A tryptophan sits on a helix of the target, the RsbT co-antagonist protein RsbRD N-terminal domain-containing protein, beside a leucine-rich surface. A 78-residue minibinder meets this site with two helices and a trailing loop. Every structure and binding outcome here comes from computation, and none has been measured.

Target sequence: MISQKFVELIEKNAEKLAKAWLQDVRKNVHTPTYHTFDEDLLYGRAFNMYKNLSQWLNVQTPKEQTTKYYLKYGKDRCLEGFPLPELIYSFILYRRHLWLFILHSGFLDTAYELLRGLELNNRVILFFDRALHSMALGYEQCPKKK

Starting binder: DTYEENLATLLRHLRDAVKASIELNYYRAKLRKNGGAKGKRGRYYAHRAAIYGAKFRKARRAFLRVFANKFLGFEDYQ

A model of the two together, with the target as the first chain:
């Protein structure tokens, strides 16, 4: 079971994480469309992602809930004009900033926390795999895709 | 390096960290019961705690370096 301490750490720092992600996508060579998109909307998406991360990482969360949410997410991003490679890269950056924060947070200080870090990585991988697949399916359903 | 080699190394560092932590906790408990590093016995417990504290920190650093570099994709993490 993921430690409640890890969950609370991430959710408590959702603003810091979202700000770091936002600063990255606004300058990253792999996300050029994000350089000019509405900054407040981008921040809100990142904040929502990190703030609700425990819901997505919970092994008891139905797969259908993740699939349904990210299928819509992909379709909406297509309608907004984000190329699929950039959308995927933006999610890679969500995961990257999550781990960068955790690695420098001081919450991997005990032997128990090191062990729980491995468990957390498994859950993060599973969530992002499902989210990316569902997002690509939703993107394929975009009515603007011609 | 293969996936199996990286995993074996990661788990070895975790094992070393756990072993050091058990010894560290044992000697810290002895030190507390002794009222601190007082007398020959207290200085012995403090010395052993310092040894295993150093072993733990070394194993933790090695674990995190392999974990970040080989499993999380932070190739520059020290």
């Amino acid at each position: 079971m993921i430690s409640q301490k890890f969950v609370e750490l991430i959710e408590k720092n959702a603003e810091k994480l979202a700000k770091a992600w936002l600063q990255d996508v606004r300058k990253n060579v792999h996300t050029p469309t994000y350089h000019t998109f509405d900054e407040d909307l981008l921040y809100g998406r990142a904040f929502n992602m990190y703030k609700n991360l425990s819901q997505w990482l919970n092994v008891q969360t139905p797969k259908e809930q993740t699939t349904k949410y990210y299928l819509k997410y992909g379709k909406d991003r297509c309608l907004e004009g984000f190329p699929l490679p950039e959308l995927i890269y933006s999610f890679i950056l969500y995961r990257r900033h999550l781990w960068l924060f955790i690695l420098h947070s001081g919450f991997l200080d005990t032997a128990y926390e090191l062990l729980r870090g491995l468990e957390l990585n498994n859950r993060v991988i599973l969530f992002f795999d499902r989210a990316l697949h569902s997002m690509a399916l939703g993107y394929e359903q975009c009515p603007k895709k011609k | 390096d293969t996936y199996e080699e990286n995993l074996a190394t990661l788990l070895r560092h975790l094992r070393d960290a756990v072993k050091a932590s058990i010894e560290l906790n044992y000697y810290r408990a002895k030190l507390r019961k002794n009222g601190g590093a007082k007398g020959k016995r207290g200085r012995y417990y403090a010395h052993r705690a310092a040894i295993y504290g150093a072993k733990f920190r070394k194993a933790r650093r090695a674990f995190l370096r392999v974990f970040a570099n080989k499993f999380l994709g932070f190739e520059d993490y020290q």

That tryptophan is Trp99. All target residues discussed are numbered above 90, and lower numbers are the binder's. Each candidate is built on the best design so far and compared with it.

## Candidate 1: Leu14 and Phe56

Leu14, on the binder's first helix, rests against target Leu114 and Leu115. Phe56, on the second, covers Asp109, Thr110 and Ala111. Will L14K/F56Y let the modelled binder engage the target more strongly?

Prediction: No, much less strongly. No reliable complex emerges. Lysine's charge probably suits the leucines poorly, though the tyrosine may also contribute.

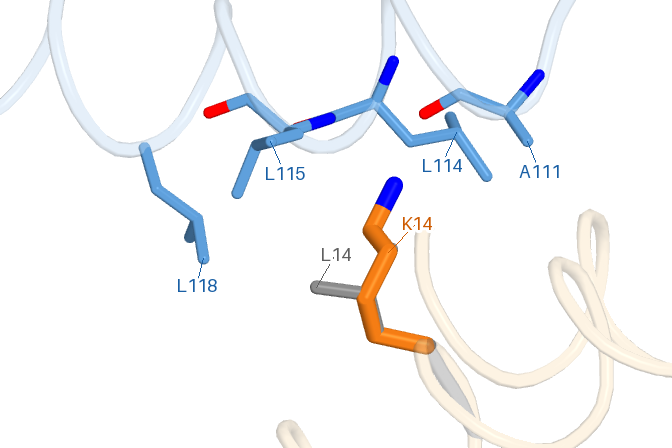
L14K, laid onto the earlier pose near target Leu114 and Leu115, with the old side chain gray, the new one orange and target residues blue. These views use one predicted model apiece and draw its polar contacts as dashes; a bond that most other predictions lack is treated as absent in the text.

## Candidate 2: Phe56, Phe67 and Gly73

Phe56 covers target residues 109 to 111, while second-helix Phe67 touches Trp99, Leu118 and Asn121. The backbone of loop residue Gly73 hydrogen-bonds to Arg96. What happens to predicted binding with F56K/F67M/G73Q?

Prediction: It gets much weaker. The binder's placement becomes uncertain. Losing two rings and a flexible glycine could each play a part.

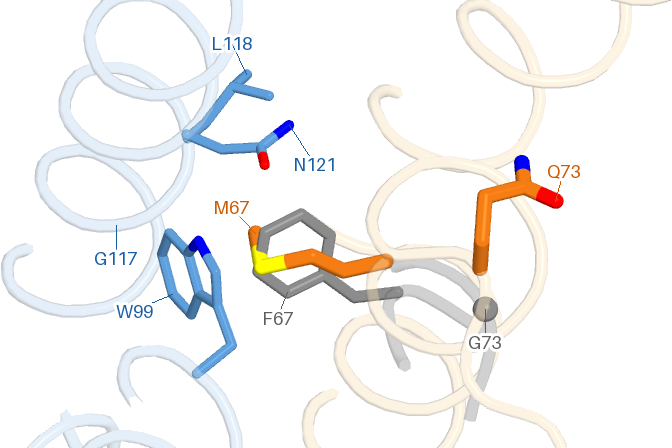
F67M and G73Q with target Trp99, Leu118 and Asn121.

## Candidate 3: Leu10, Phe74 and Tyr77

First-helix Leu10 grazes target Leu118. In the binder's loop, Phe74 lies against Arg96, Trp99, Leu100 and Leu103, and Tyr77 touches Leu103. Would L10F/F74Y/Y77F be expected to raise or lower binding?

Prediction: Lower it sharply, most likely. No convincing pose is found. A hydroxyl at 74 may fit its largely nonpolar surroundings badly, but that swap is not isolated.

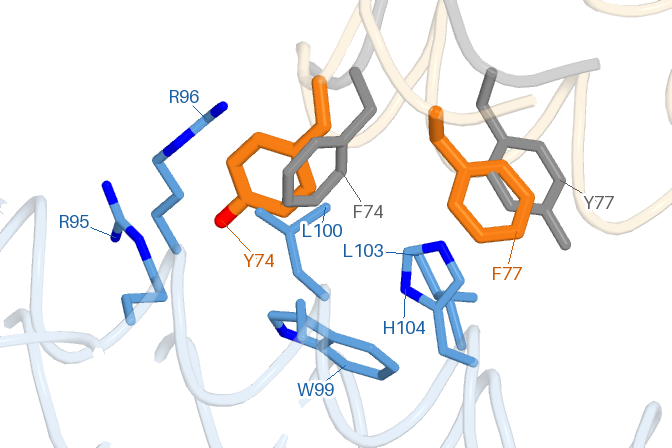
F74Y and Y77F with target Arg96, Trp99, Leu100 and Leu103.

## Candidate 4: Leu14, Leu64 and Phe67

Leu14 meets target Leu114 and Leu115, second-helix Leu64 meets Leu108 and Leu114, and Phe67 spans Trp99, Leu118 and Asn121. Does L14M/L64P/F67Y improve predicted binding?

Prediction: No, it makes binding far worse. The model settles on no dependable arrangement. Proline lacks the backbone NH that a helix needs, making it a plausible culprit.

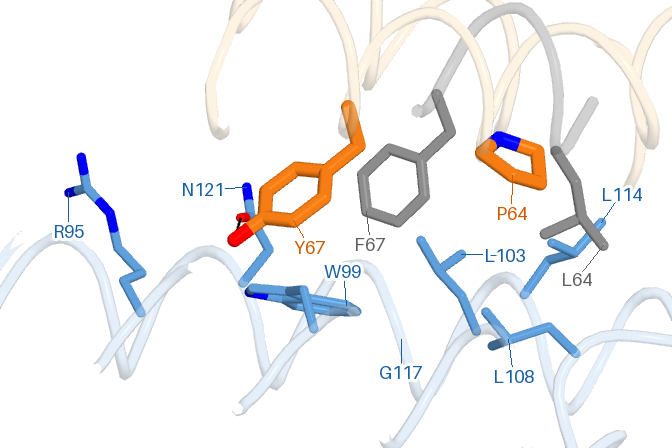
F67Y and L64P with target Trp99, Leu108 and Leu114.

## Candidate 5: Thr9, Ser21 and Phe74

On the first helix, Thr9 has no lasting target contact and Ser21 brushes Ala111. Phe74 touches Arg96, Trp99, Leu100 and Leu103. What is the expected binding outcome of T9R/S21E/F74L?

Prediction: Probably improved binding, so all three swaps carry forward. Glu21 reaches Thr110 and Ala111, hydrogen-bonding to the latter's backbone. Leu74 gives up only Leu103, and Arg9 stays clear of the target. Binder Asp76 gains a salt bridge with Arg96, while Phe67 adds Gly117 and Leu72 adds Asn121. Glutamate's longer reach and a reseated loop may both help.

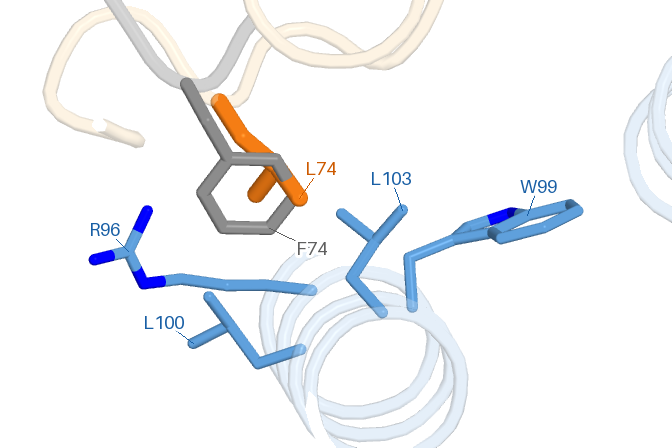
F74L with target Arg96, Trp99, Leu100 and Leu103.

## Candidate 6: Phe63 and Tyr77

Second-helix Phe63 sits on target Leu114 and Leu118, and Tyr77 now touches Leu103 and His104. What's the predicted binding verdict on F63R/Y77D?

Prediction: Very unfavorable, with much weaker binding. No trustworthy pose remains. Both swaps put charges where rings covered leucines, which is probably costly.

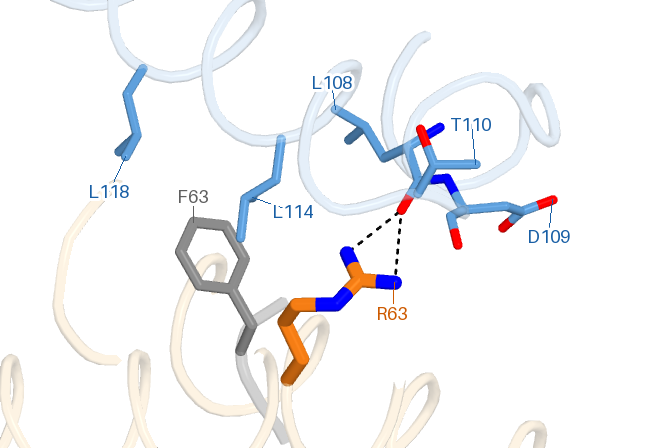
F63R with target Leu114 and Leu118.

## Candidate 7: Phe71 and Leu72

At the end of the second helix, Phe71 skims target Asn121, and Leu72 contacts Trp99 and Asn121. Will F71H/L72F let the modelled binder engage the target more strongly?

Prediction: No, less strongly. His71 hydrogen-bonds to Asn121, and Phe72 trades Asn121 for Leu103. However, Phe63 loses Leu118 and Tyr77 loses His104, suggesting a shift that outweighs the new bond.

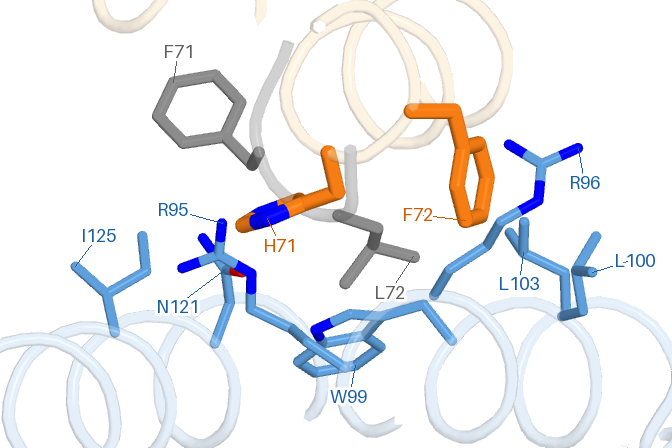
L72F and F71H with target Trp99, Leu103 and Asn121, the old binder laid onto the new pose.

## Candidate 8: Leu64 and Tyr77

Leu64 nestles against target Leu108 and Leu114, and Tyr77 against Leu103 and His104. What happens to predicted binding with L64A/Y77F?

Prediction: It gets much weaker. Phe77 keeps both partners, whereas Ala64 loses its two leucines and only grazes Leu103. That points to a gap at 64, although the missing hydroxyl could matter too.

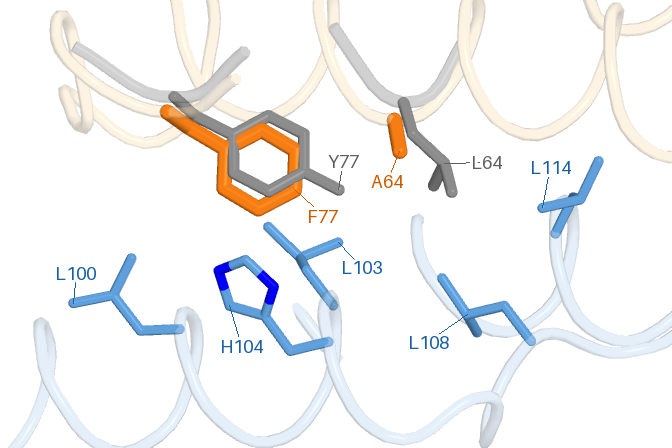
Y77F and L64A with target Leu103, His104, Leu108 and Leu114.

## Candidate 9: Phe67 and Leu74

Phe67 touches target Trp99, Gly117, Leu118 and Asn121, and Leu74 touches Arg96, Trp99 and Leu100. Would F67S/L74Y be expected to raise or lower binding?

Prediction: Lower it greatly, most likely. Ser67 keeps only Trp99, Tyr74 keeps only Arg96, and Asp76's salt bridge disappears. Serine seems too small to replace the ring, and tyrosine may fit poorly at 74.

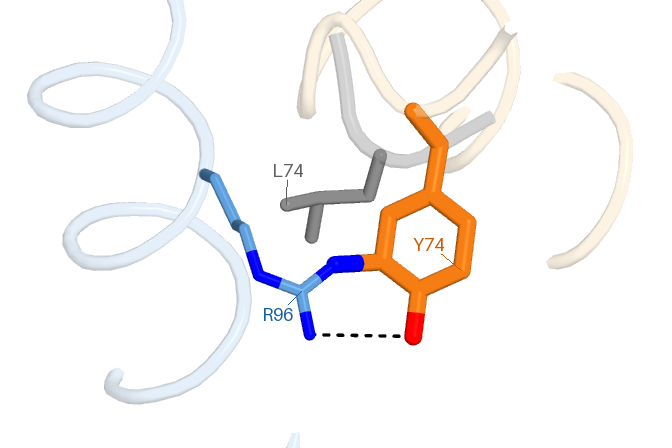
L74Y with target Arg96, the old binder laid onto the new pose.

## Candidate 10: Val18 and Gly42

First-helix Val18 leans on target Ala111, while second-helix Gly42 has no regular partner. Does V18A/G42R improve predicted binding?

Prediction: Yes, and both swaps are kept. Ala18 hardly reaches Ala111, Phe56 loses it, and Arg42 stays off the target, so contacts do not explain the gain. Both new residues favor helices more than the old ones, which might steady the binder.

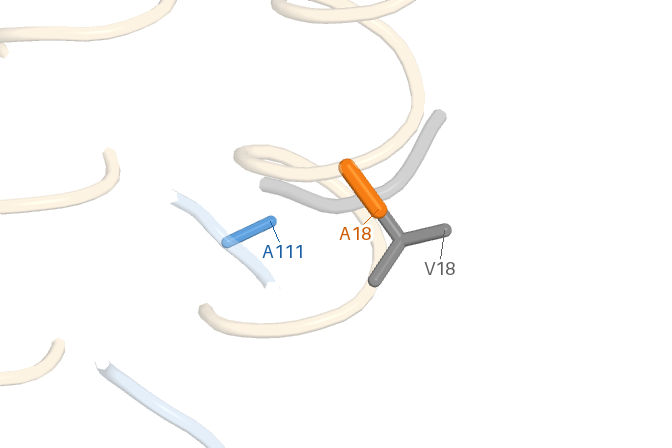
V18A with target Ala111.

## Candidate 11: Leu10, Phe63 and Tyr77

Leu10 brushes target Leu118, Phe63 covers Leu114 and Leu118, and Tyr77 meets Leu103 and His104. What is the expected binding outcome of L10R/F63L/Y77L?

Prediction: Probably greatly diminished binding. Arg10 contacts Leu118 and hydrogen-bonds to Asn122, but Leu63 keeps only Leu114 and Leu77 loses steady contact. Binder Leu72 and Leu74 both leave Trp99. The leucines may lack the reach of the rings they replace.

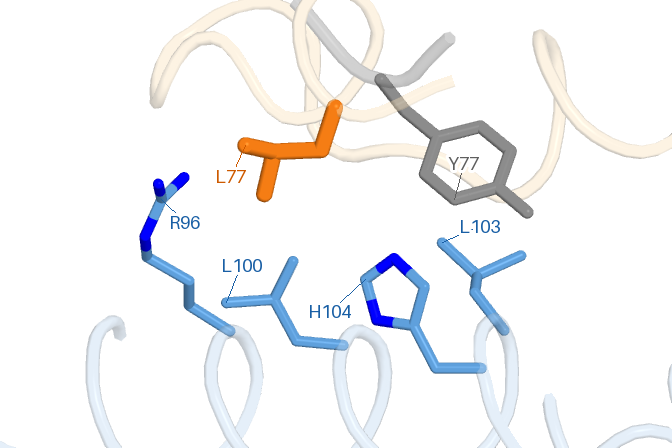
Y77L with target Leu103 and His104.

## Candidate 12: Phe63 and Leu74

Phe63 lies on target Leu114 and Leu118, and Leu74 on Arg96, Trp99 and Leu100. What's the predicted binding verdict on F63L/L74M?

Prediction: Unfavorable, with weaker binding. Met74 retains all three partners, but Leu63 scarcely reaches either of its own, and binder Leu14 loses Leu114. The smaller side chain at 63 is the likelier cause.

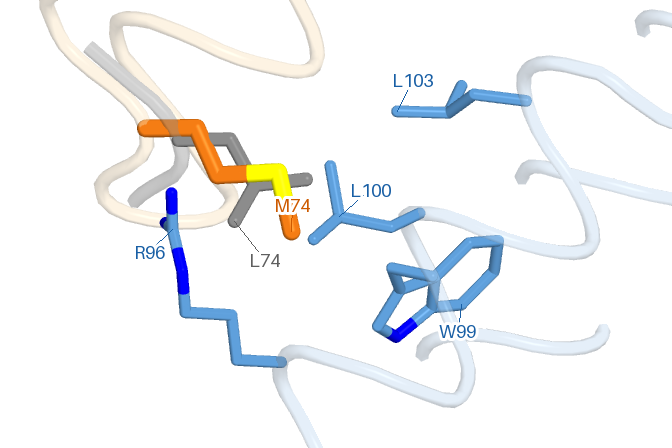
L74M with target Arg96, Trp99 and Leu100.

## Candidate 13: Phe67 and Asp76

Phe67 spans target Trp99, Gly117, Leu118 and Asn121, while Asp76, in the binder's loop, pairs with Arg96. Will F67Q/D76Y let the modelled binder engage the target more strongly?

Prediction: No, less strongly. Gln67 holds only Trp99, and Tyr76 just skims Arg96. The lost nonpolar surface and the lost salt bridge could both be responsible.

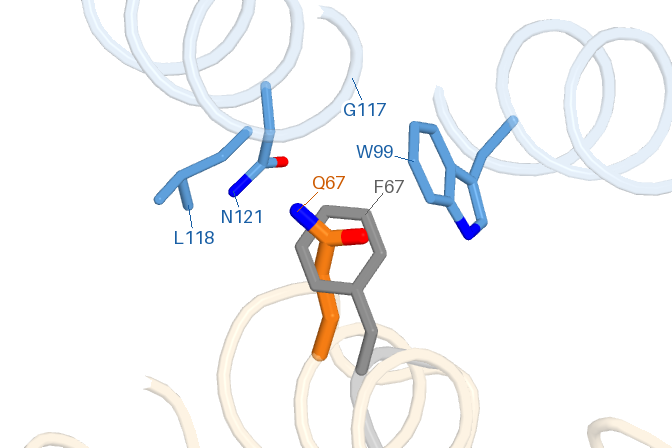
F67Q with target Trp99, Gly117, Leu118 and Asn121.

## Candidate 14: Asn34 and Leu72

First-helix Asn34 makes no sustained target contact, and Leu72 touches Trp99 and Asn121. What happens to predicted binding with N34H/L72A?

Prediction: It gets weaker. His34 finds no partner, Ala72 keeps only Trp99, and Tyr77 loses His104. With candidate 7, this suggests that leucine's intermediate size suits position 72.

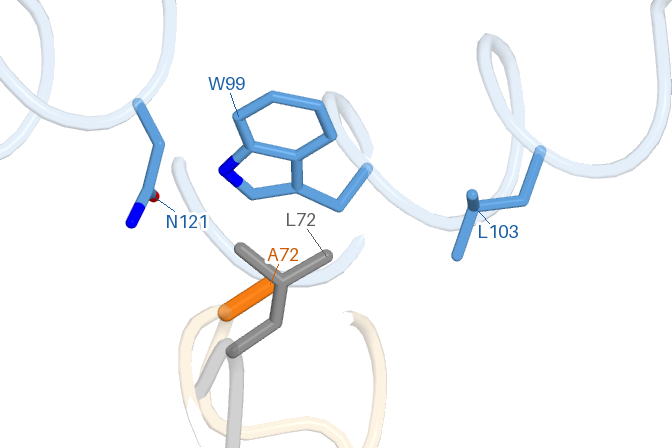
L72A with target Trp99, Leu103 and Asn121.

## Candidate 15: Arg60 and Ala68

On the second helix, Arg60 hydrogen-bonds to the backbone of target Leu108 and lies against Leu114. Ala68 grazes Leu103. Would R60K/A68N be expected to raise or lower binding?

Prediction: Lower it, most likely. Lys60 exchanges both contacts for a salt bridge with Asp109. Asn68 presses on Leu103, and Leu74 loses Trp99 and Leu100. Charge alone may not replace arginine's broad hydrogen-bonding tip, or asparagine may displace the loop.

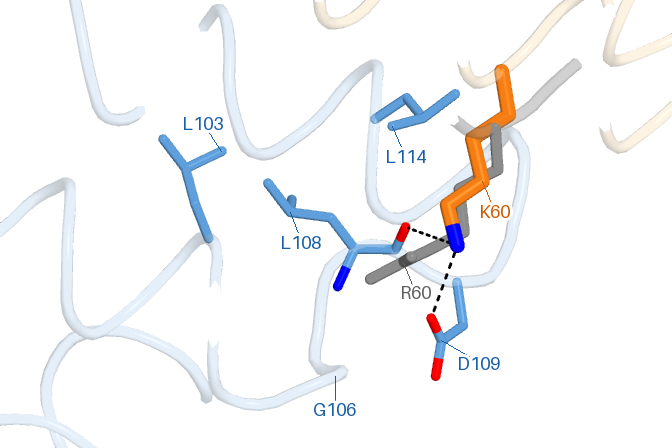
R60K with target Leu108, Asp109 and Leu114.

## Candidate 16: Leu11 and Glu23

Neither Leu11 nor Glu23, both on the first helix, touches the target consistently. Does L11F/E23K improve predicted binding?

Prediction: Yes, and both swaps carry forward. Phe11 reaches target Leu118, as does Leu10, and Leu14 adds Ala111. The larger ring plausibly extends the nonpolar interface, though Lys23 could help without making contact.

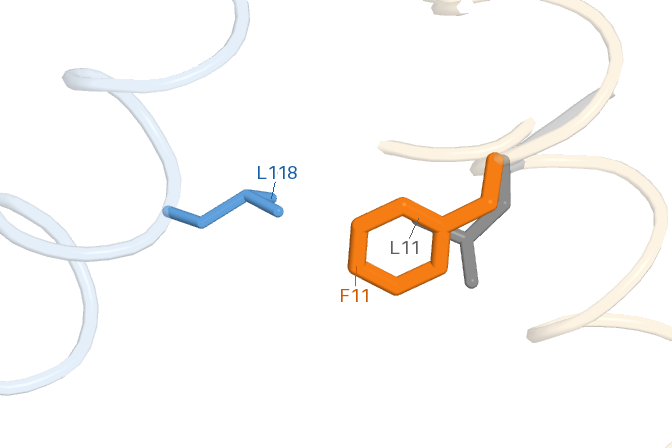
L11F with target Leu118.

## Candidate 17: Arg12 and Arg41

Arg12 on the first helix and Arg41 on the second have no steady target partners. What is the expected binding outcome of R12K/R41L?

Prediction: Probably unchanged binding, so neither swap is kept. Both new residues stay off the target, which may explain the tolerance, although Phe63 loses Leu118.

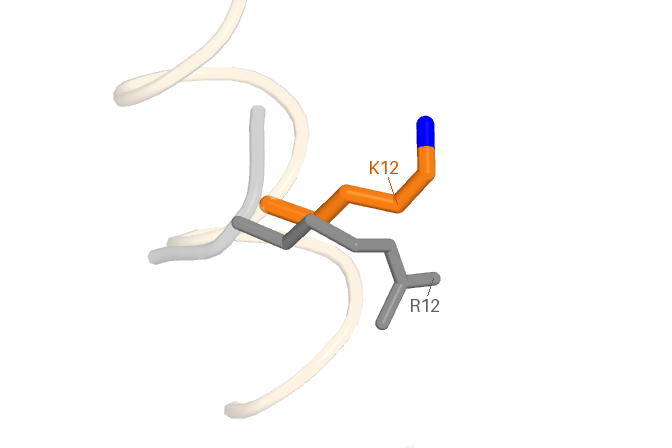
R12K, with no target residue near enough to draw.

## Candidate 18: Tyr26 and Tyr44

Tyr26 and Tyr44, one on each binder helix, lie outside the interface. What's the predicted binding verdict on Y26F/Y44F?

Prediction: Indifferent, with no real change, and the tyrosines stay. Neither phenylalanine engages the target, and the hydroxyls appear dispensable.

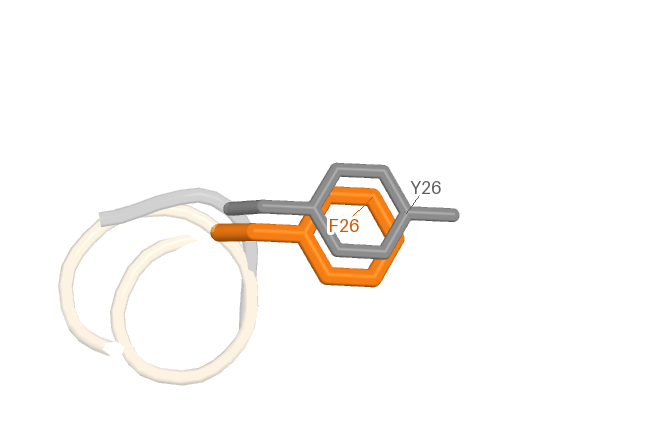
Y26F, with no target residue close by.

## Candidate 19: Arg28 and Ala50

First-helix Arg28 and second-helix Ala50 lack lasting target contacts. Will R28K/A50S let the modelled binder engage the target more strongly?

Prediction: No, about as strongly, so the swaps are dropped. Neither adds a contact, and both are probably too conservative to disturb the fold.

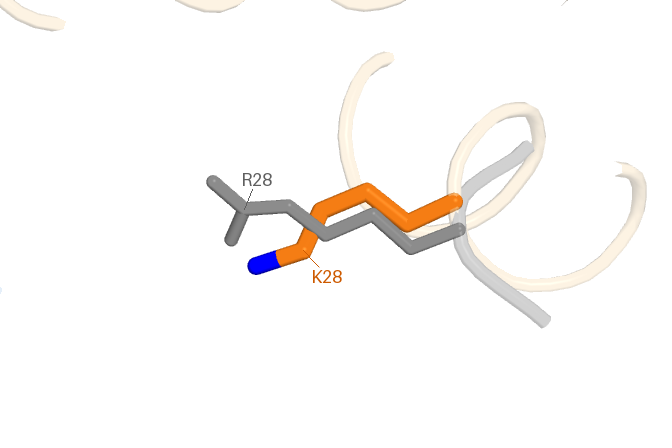
R28K, with no target residue in range.

## The final design

The overall best is candidate 16, carrying T9R/L11F/V18A/S21E/E23K/G42R/F74L. It is predicted to bind far better than the starting design, with a confidently modelled interface.

Final binder: DTYEENLARLFRHLRDAAKAEIKLNYYRAKLRKNGGAKGKRRRYYAHRAAIYGAKFRKARRAFLRVFANKFLGLEDYQ

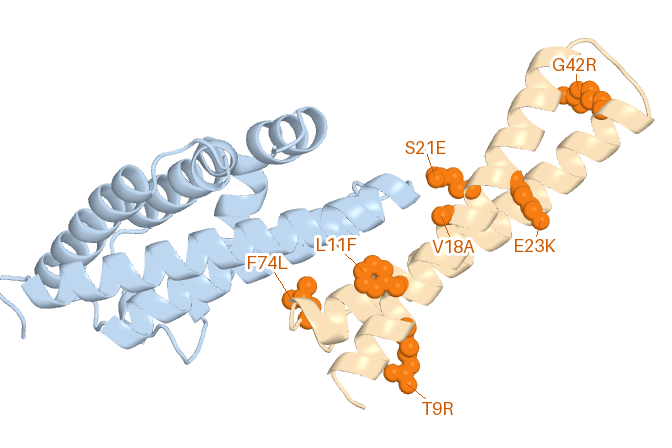
The whole final complex, with the target pale blue, the binder pale orange and side chains that differ from the start as orange spheres.

## What this target wants

The predictions favor broad nonpolar coverage of target Trp99 and the surrounding leucines, though every swap was tried in company, leaving individual roles inferred. Binder Phe63 and Phe67 supply large rings, flanked by leucines at 64 and 72. Leu10, Phe11 and Leu14 cover Leu114, Leu115 and Leu118 between them, and Phe56 rests on Asp109 and Thr110. In the binder's loop, the favored pair is Leu74 beside Trp99 and Tyr77 against Leu103 and His104. Long polar side chains suit the target's backbone, with Arg60 bonding to Leu108 and Glu21 to Ala111.

The predictions argue against charges facing the leucines, proline in the contact helix, tyrosine at 74, and smaller side chains at 63, 64, 67 or 72. They also favor preserving this packing over trading it for a new hydrogen bond or salt bridge.